A nanobody against a periplasmic protein from Campylobacterota

We begin with a nanobody of 113 residues, modelled with its CDRs and part of its framework resting against a periplasmic protein from Campylobacterota. Every structure and binding outcome here came from computation, and nothing was measured.

The target sequence: MKIKYLYILLLAPLLSFAELNIEKVNEALSSIESDKKLSYFSNNKSLMTKLKITKTDSIKKADILLFPKNKSSKKIIIVDSYSELKKDKKSIGAIYVKKGRTQIMFVDERLKKNGLRISNSKYRINECNLNPICFLNLTK

The starting nanobody, numbered sequentially rather than by an antibody scheme: DVQLVESGGGLVQPGGSLRLSCAASESIANVIFVAWYRQGPGEQRELVAVIGMDGDAAYADSVKGRFTISRDNAKNMVYLLMSNLRPEDTAVYYCNRDFGEPWGQGTQVTVSS

The two are predicted to dock like this:
Amino acid sequence: MKIKYLYILLLAPLLSFAELNIEKVNEALSSIESDKKLSYFSNNKSLMTKLKITKTDSIKKADILLFPKNKSSKKIIIVDSYSELKKDKKSIGAIYVKKGRTQIMFVDERLKKNGLRISNSKYRINECNLNPICFLNLTK
Amino acid sequence: DVQLVESGGGLVQPGGSLRLSCAASESIANVIFVAWYRQGPGEQRELVAVIGMDGDAAYADSVKGRFTISRDNAKNMVYLLMSNLRPEDTAVYYCNRDFGEPWGQGTQVTVSS
Repeated sequence: MKIKYLYILLLAPLLSFAELNIEKVNEALSSIESDKKLSYFSNNKSLMTKLKITKTDSIKKADILLFPKNKSSKKIIIVDSYSELKKDKKSIGAIYVKKGRTQIMFVDERLKKNGLRISNSKYRINECNLNPICFLNLTK
Repeated sequence: DVQLVESGGGLVQPGGSLRLSCAASESIANVIFVAWYRQGPGEQRELVAVIGMDGDAAYADSVKGRFTISRDNAKNMVYLLMSNLRPEDTAVYYCNRDFGEPWGQGTQVTVSS
């Protein structure tokens, strides 16, 4: 009896902190709007089986790369860290886990440059949200 | 939602120092910006300092070199260290976050001889 409760207790924290919230990721990706149907590529096959987006096995055919290992392609990307979102202008957004929470953000100006928009405002940020100096100048 | 509460204000002589604190009700690890504002008597609220998620910071010209903003995500705290204080720094100081959260009550700083 005690062993069962200990086992359950140990599993719950791991599940809570380690994984992306797939429902939130699907919600965010489905809210990206375009004139054409978007296709996605990722090397993370396990993740891709869980997503309800349109998929391709070809980087060449993909509109968007999810979490690419090689960023030499000119394709737009979604990165897995806040620091990469700041650094790589090809990134339209970031999806990652921090402190047990799934973080999802898309940069409005970068979406617009690529003919995209996101309808769900809780996932939308501005370029100035990535730059304290830019933010300071807006309030002048 | 994260709630932010200001403290650490007081009466200080010109040239003195104070450290203001901004205590968060929950983790700030994922809060993109925390900013300090101030409002002097009869004045509009103005931005003083801002700190990003990676610890990068920016300052209003009026406080650059005298004020330092920092964040301690482990303690859920943001600080404003104010040095070489001047009478014109007298104001109510507020901390706020990146998505237009409601204003707190602030903390009064008075610089007077």

The binder's Phe33, Leu47, Val50 and Ala58 covered a largely hydrophobic helical patch of the target, formed by Pro132, Ile133, Phe135, Leu136 and Thr139. In CDR1, Ala29 and Asn30 hydrogen-bonded to the target's Lys98. In CDR2, Met53 lay against the target's Tyr82, while Asp54 and Asp56 formed salt bridges with its Lys86. This was our first baseline, the best design so far, on which each mutation was made and against which it was judged.

The first design carried F33E. Should that mutation be adopted, the prediction said, the target would be held far more weakly. The binder's Phe33 had touched the target's Asn129, Asn131, Pro132 and Phe135, and with glutamate the complex could not be placed reliably. Burying a charge against proline and an aromatic ring was probably too costly, and Phe33 stayed.

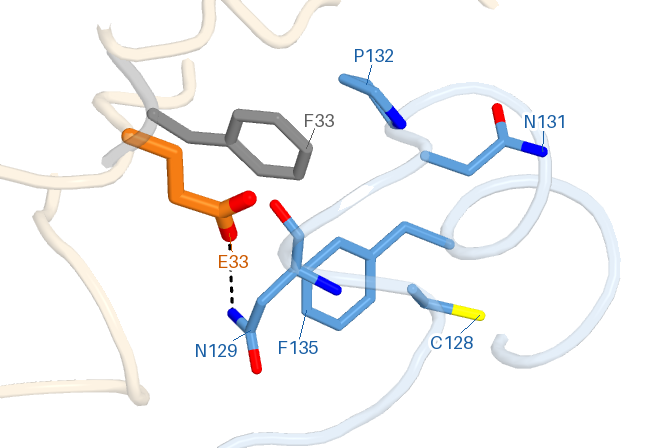
F33E near the target's Asn129, Pro132 and Phe135, with the old side chain gray, the new one orange and target residues blue. Each close-up shows one of several predicted models, with close polar atoms joined by dashes; a bond that most other predictions lack is treated as absent in the text.

Next came M53H, and predicted affinity fell far below the baseline. The binder's Met53 had leaned on the target's Tyr82, whereas histidine gave no trustworthy arrangement. A flexible, nonpolar chain may have fitted against that tyrosine in a way a rigid, polar ring could not. Methionine was kept.

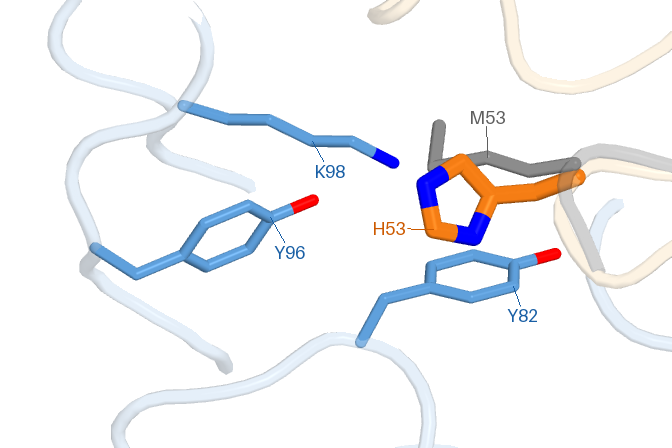
M53H, laid onto the earlier design's pose, near the target's Tyr82, Tyr96 and Lys98.

Relative to the baseline, D56E weakened the predicted association and was dropped. The binder's Asp56 had paired with the target's Lys86 while touching Pro132, and glutamate left the docking uncertain. The charge was the same, so the extra methylene was the likely trouble.

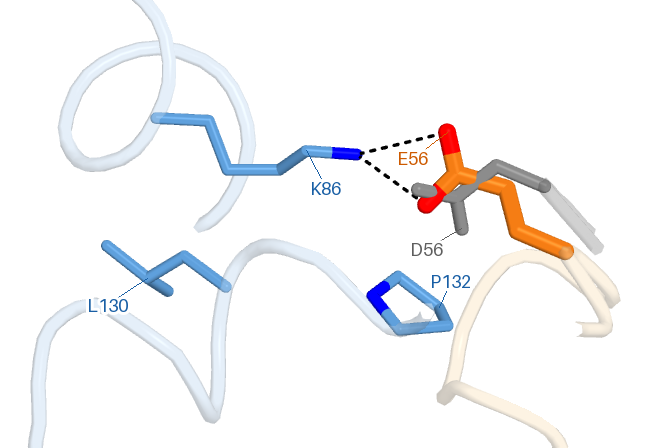
D56E with the target's Lys86, Leu130 and Pro132.

As for I32V, the binder was expected to end up binding far worse. Its Ile32 had met the target's Ile125 and Asn129, and valine yielded no dependable model of the complex. The shorter side chain perhaps failed to reach enough hydrophobic surface. The baseline did not change.

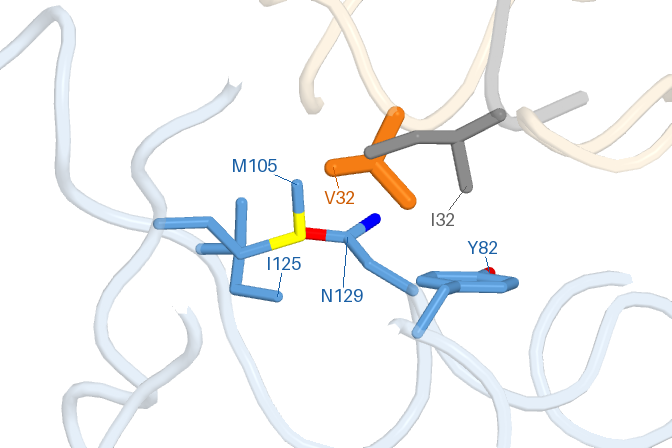
I32V among the target's Tyr82, Met105, Ile125 and Asn129.

With N30G, the target was predicted to be held more weakly. The binder's Asn30 had hydrogen-bonded to the backbone of the target's Lys98 and lain against that residue and Gln103. With glycine the pose became doubtful, plausibly because losing the side chain removed contact and loosened the loop. Asn30 remained.

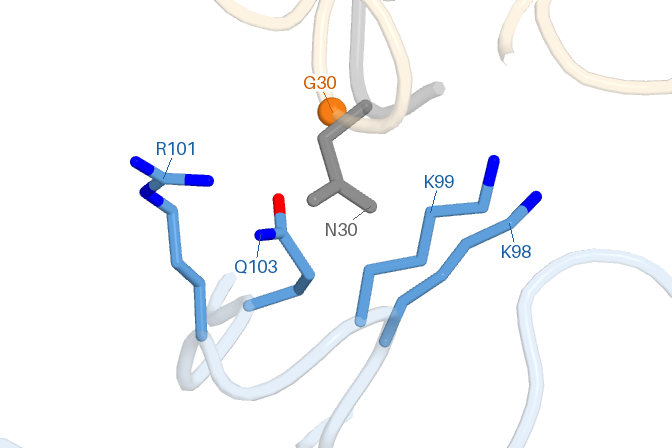
N30G beside the target's Lys98, Lys99, Arg101 and Gln103.

The D56W design had a computed affinity far below the baseline and was set aside. Tryptophan could not reproduce the salt bridge from the binder's Asp56 to the target's Lys86, and no convincing pose emerged. Taken with the glutamate result, this suggested a tight spot beside the target's Pro132, suited to a short acid.

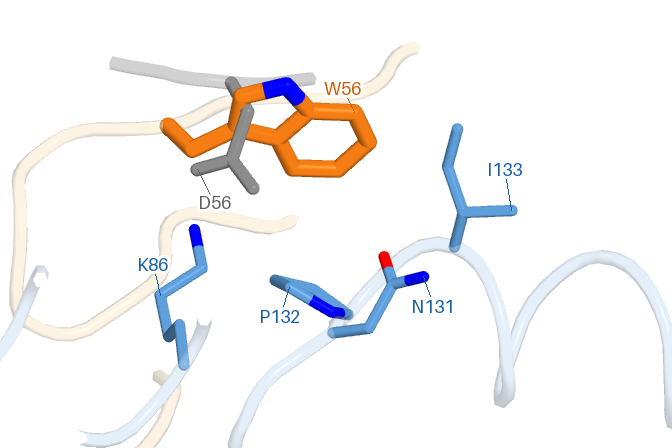
D56W near the target's Lys86, Asn131, Pro132 and Ile133.

Compared with the baseline, I32L strengthened the modelled association. Where isoleucine had touched the target's Ile125 and Asn129, leucine reached its Tyr82 and Met105, and the binder's Phe99 gained contact with the target's Phe135. Leucine branches farther from the backbone than isoleucine or valine, which may have carried its methyl groups to this nonpolar surface. This design became the baseline.

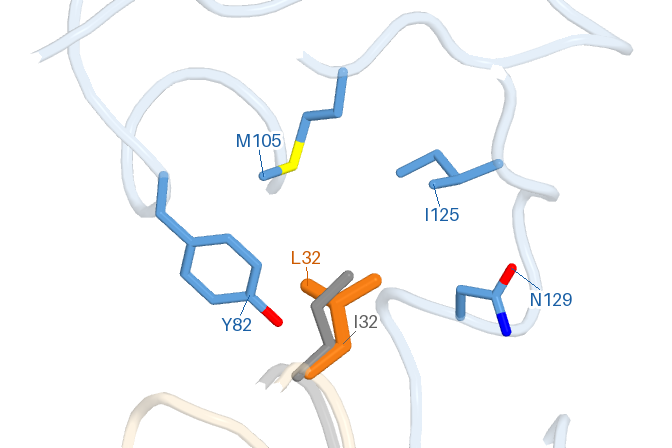
I32L with the target's Tyr82, Met105, Ile125 and Asn129.

As for F99Q, in CDR3, the binder came out binding better in the prediction. Its Phe99 had by now been resting on the target's Phe135 and Thr139, yet glutamine made no lasting contact. Meanwhile the binder's Leu32 picked up the target's Ile125. Removing the ring may have let CDR1 settle more closely, though the contacts did not fully explain the gain. Gln99 joined Leu32 in the baseline.

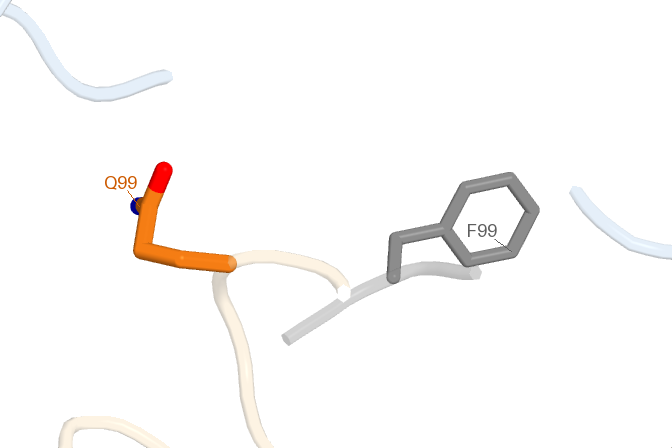
F99Q, with the old binder laid onto the new pose and no target residue close enough to be drawn.

With A29D, the target was expected to be held about equally tightly. Aspartate preserved alanine's backbone hydrogen bond to the target's Lys98 and its contact with Lys99, and added a salt bridge to that same Lys99. But the binder's Asn30 lost its hydrogen bond to the target's Lys98 backbone. Gain and loss may have cancelled, and Ala29 stayed.

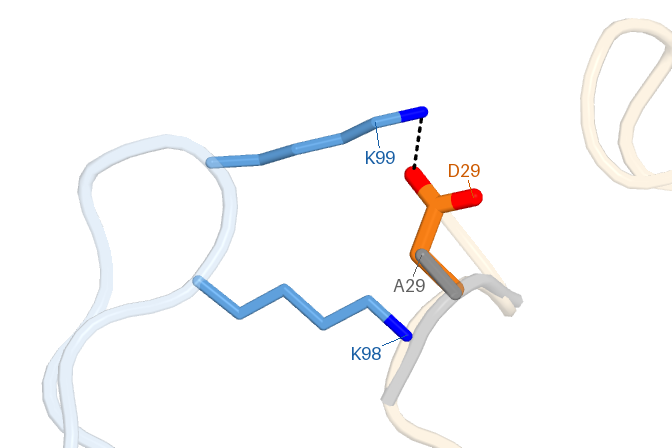
A29D beside the target's Lys98 and Lys99.

The F33L design showed increased predicted affinity over the baseline. At this stage the binder's Phe33 touched the target's Asn129 and Phe135 but no longer Pro132. Leucine kept those neighbours and recovered the proline. Unlike glutamate it preserved the nonpolar character, and its smaller size apparently fitted the helical surface better than a ring. Leu33 was carried forward.

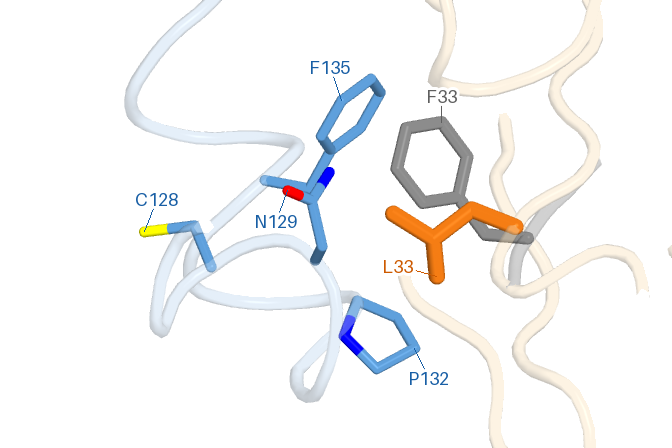
F33L against the target's Cys128, Asn129, Pro132 and Phe135.

Relative to that new baseline, N30R left the predicted association essentially unaltered and was not kept. Arginine still lay along the target's Lys98 and Gln103, but hydrogen-bonded to the backbone of Lys99 instead of Lys98. It also brought its positive charge against the target's Arg101, and the binder's Ala29 lost its backbone hydrogen bond. Unlike glycine, arginine seemed to preserve enough contact to break even.

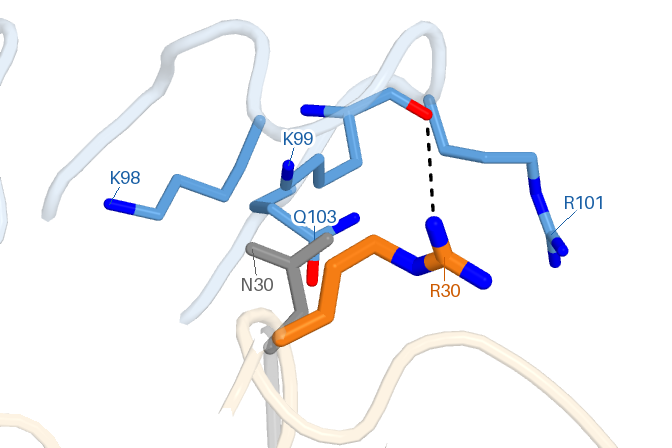
N30R among the target's Lys98, Lys99, Arg101 and Gln103.

As for D54W, the binder was predicted to bind worse. Its Asp54 had touched the target's Tyr82 and formed a salt bridge with Lys86, and tryptophan retained only the tyrosine contact. The bulky ring may have been awkward to accommodate, but this design could not separate that from the loss of charge. Asp54 stayed.

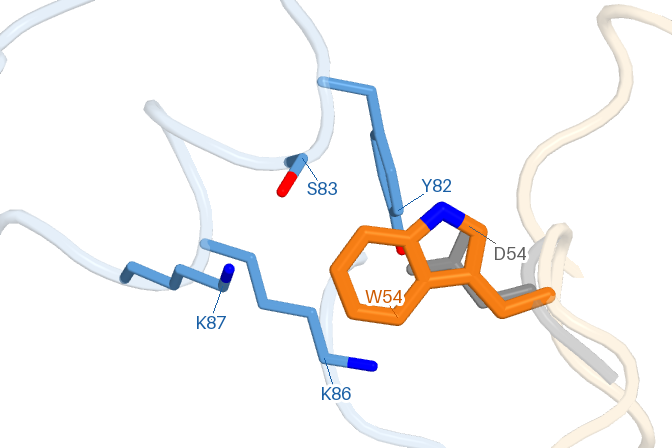
D54W near the target's Tyr82, Ser83, Lys86 and Lys87.

Should D98A be adopted, the model indicated, the target would be held about as tightly as before. The binder's Asp98, in CDR3, had hydrogen-bonded to the target's Asn129 and touched Phe135. Alanine kept only the latter contact, so the hydrogen bond probably added little beyond the cost of shedding water to form it. The baseline stood.

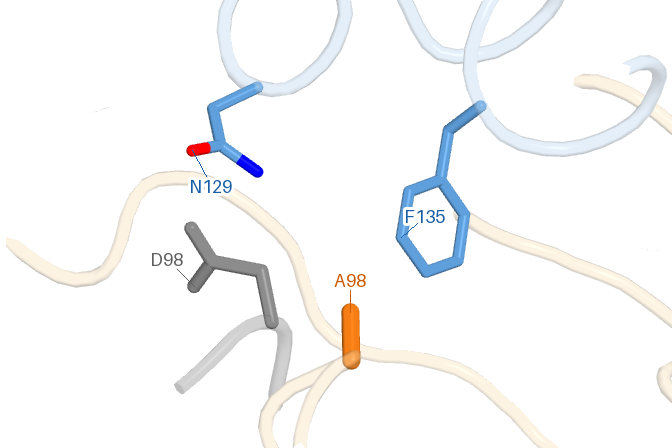
D98A with the target's Asn129 and Phe135.

For the E26I design, computed affinity roughly matched the baseline. The binder's Glu26 had only grazed the target's Arg101, and isoleucine found no consistent partner. The position seemed too peripheral for either charge or hydrophobicity to matter much, and the mutation was not taken up.

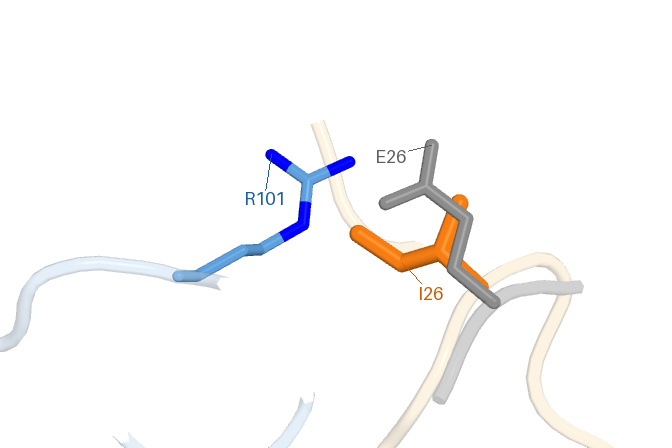
E26I near the target's Arg101.

Against the baseline, A58M greatly weakened the predicted association. The binder's Ala58 had nestled among the target's Pro132, Ile133 and Leu136, and with methionine the complex could not be modelled with any assurance. Even on a hydrophobic patch, there was presumably little room for more than a methyl group. Alanine was retained.

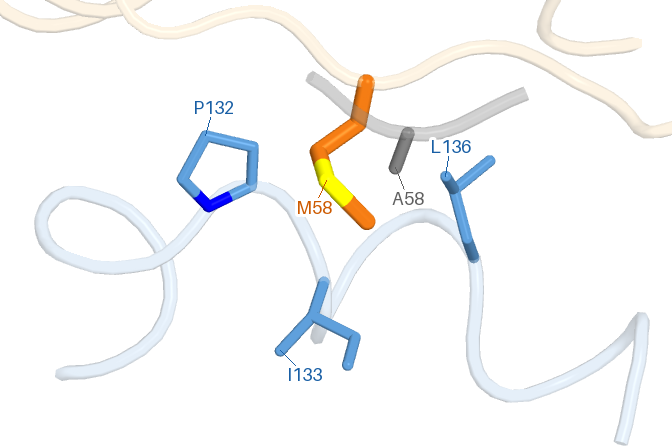
A58M against the target's Pro132, Ile133 and Leu136.

As for L33W, the binder ended up with far worse predicted binding, and Leu33 stayed. Tryptophan still touched the target's Asn129 and Phe135 but gave up Pro132. The binder's Leu32 gained contact with the target's Asn129, while its Asn30 lost the hydrogen bond to the target's Lys98 backbone. The large ring probably displaced CDR1, consistent with leucine having outdone phenylalanine here.

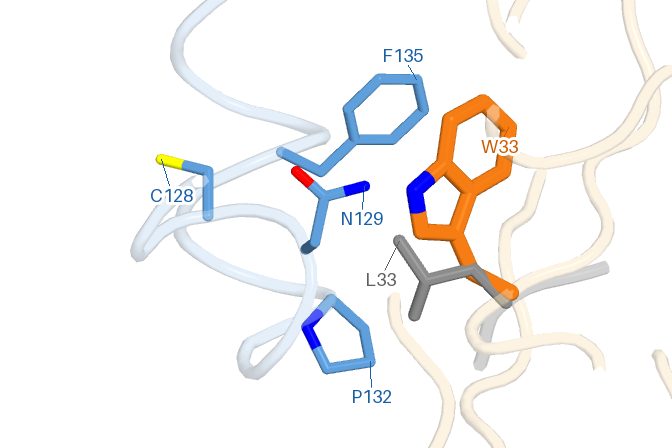
L33W by the target's Cys128, Asn129, Pro132 and Phe135.

With D54K, the target was predicted to be held about equally tightly, so the baseline was unchanged. Lysine kept the contact with the target's Tyr82 and lost the salt bridge to Lys86. Since even reversing the charge cost little, that bridge appeared dispensable, and tryptophan's penalty here more likely came from its bulk and rigidity.

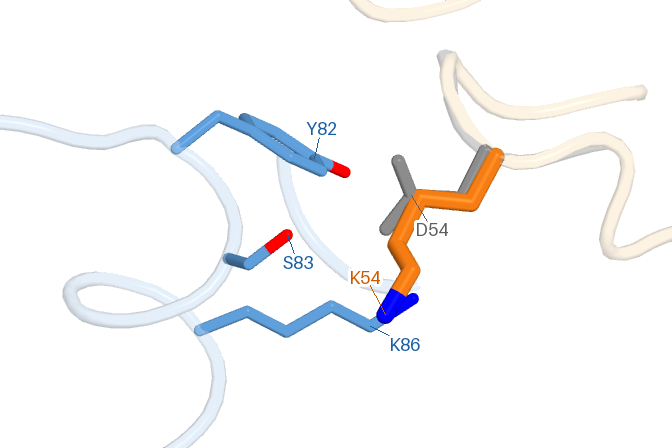
D54K near the target's Tyr82, Ser83 and Lys86.

The best design overall therefore combined I32L, F33L and F99Q. It was predicted to bind far better than the start, and its interface was modelled with confidence.

Its sequence: DVQLVESGGGLVQPGGSLRLSCAASESIANVLLVAWYRQGPGEQRELVAVIGMDGDAAYADSVKGRFTISRDNAKNMVYLLMSNLRPEDTAVYYCNRDQGEPWGQGTQVTVSS

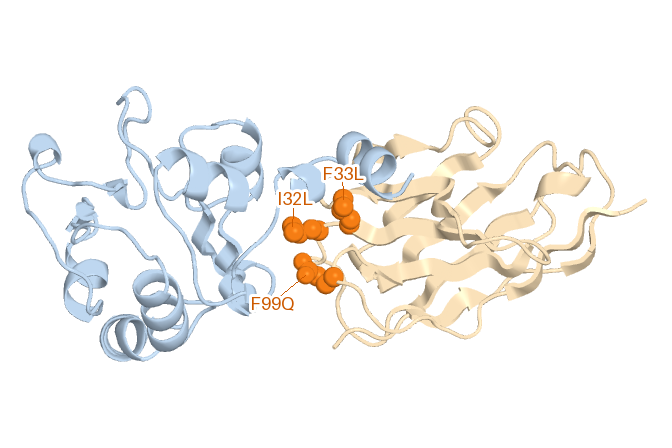
The whole final complex, target pale blue and binder pale orange, with the side chains changed by I32L, F33L and F99Q as orange spheres.

So what did this target want? The predictions favored nonpolar side chains of closely matched size. Leucine at binder position 32 met the target's Tyr82, Met105 and Ile125, and leucine at 33 met its Asn129, Pro132 and Phe135. The binder's small Ala58 suited the same helical patch, alongside Leu47 and Val50, which were never varied. Its Met53 was preferred to histidine against the target's Tyr82.

Among polar contacts, the predictions favored a short acid at binder position 56, facing the target's Lys86, and a side chain at 30 able to lie along the target's Lys98 and Gln103, as asparagine and arginine did. Binder positions 26, 29 and 98 tolerated the substitutions tried, position 54 accepted either charge, and position 99 did better with glutamine clear of the target than with phenylalanine touching it.

The predictions argued against an acid at binder position 33, shortening 32, stripping 30 to glycine, lengthening 56 or 58, and tryptophan at 33, 54 or 56. Above all, they favored a snug fit over added bulk or an extra salt bridge.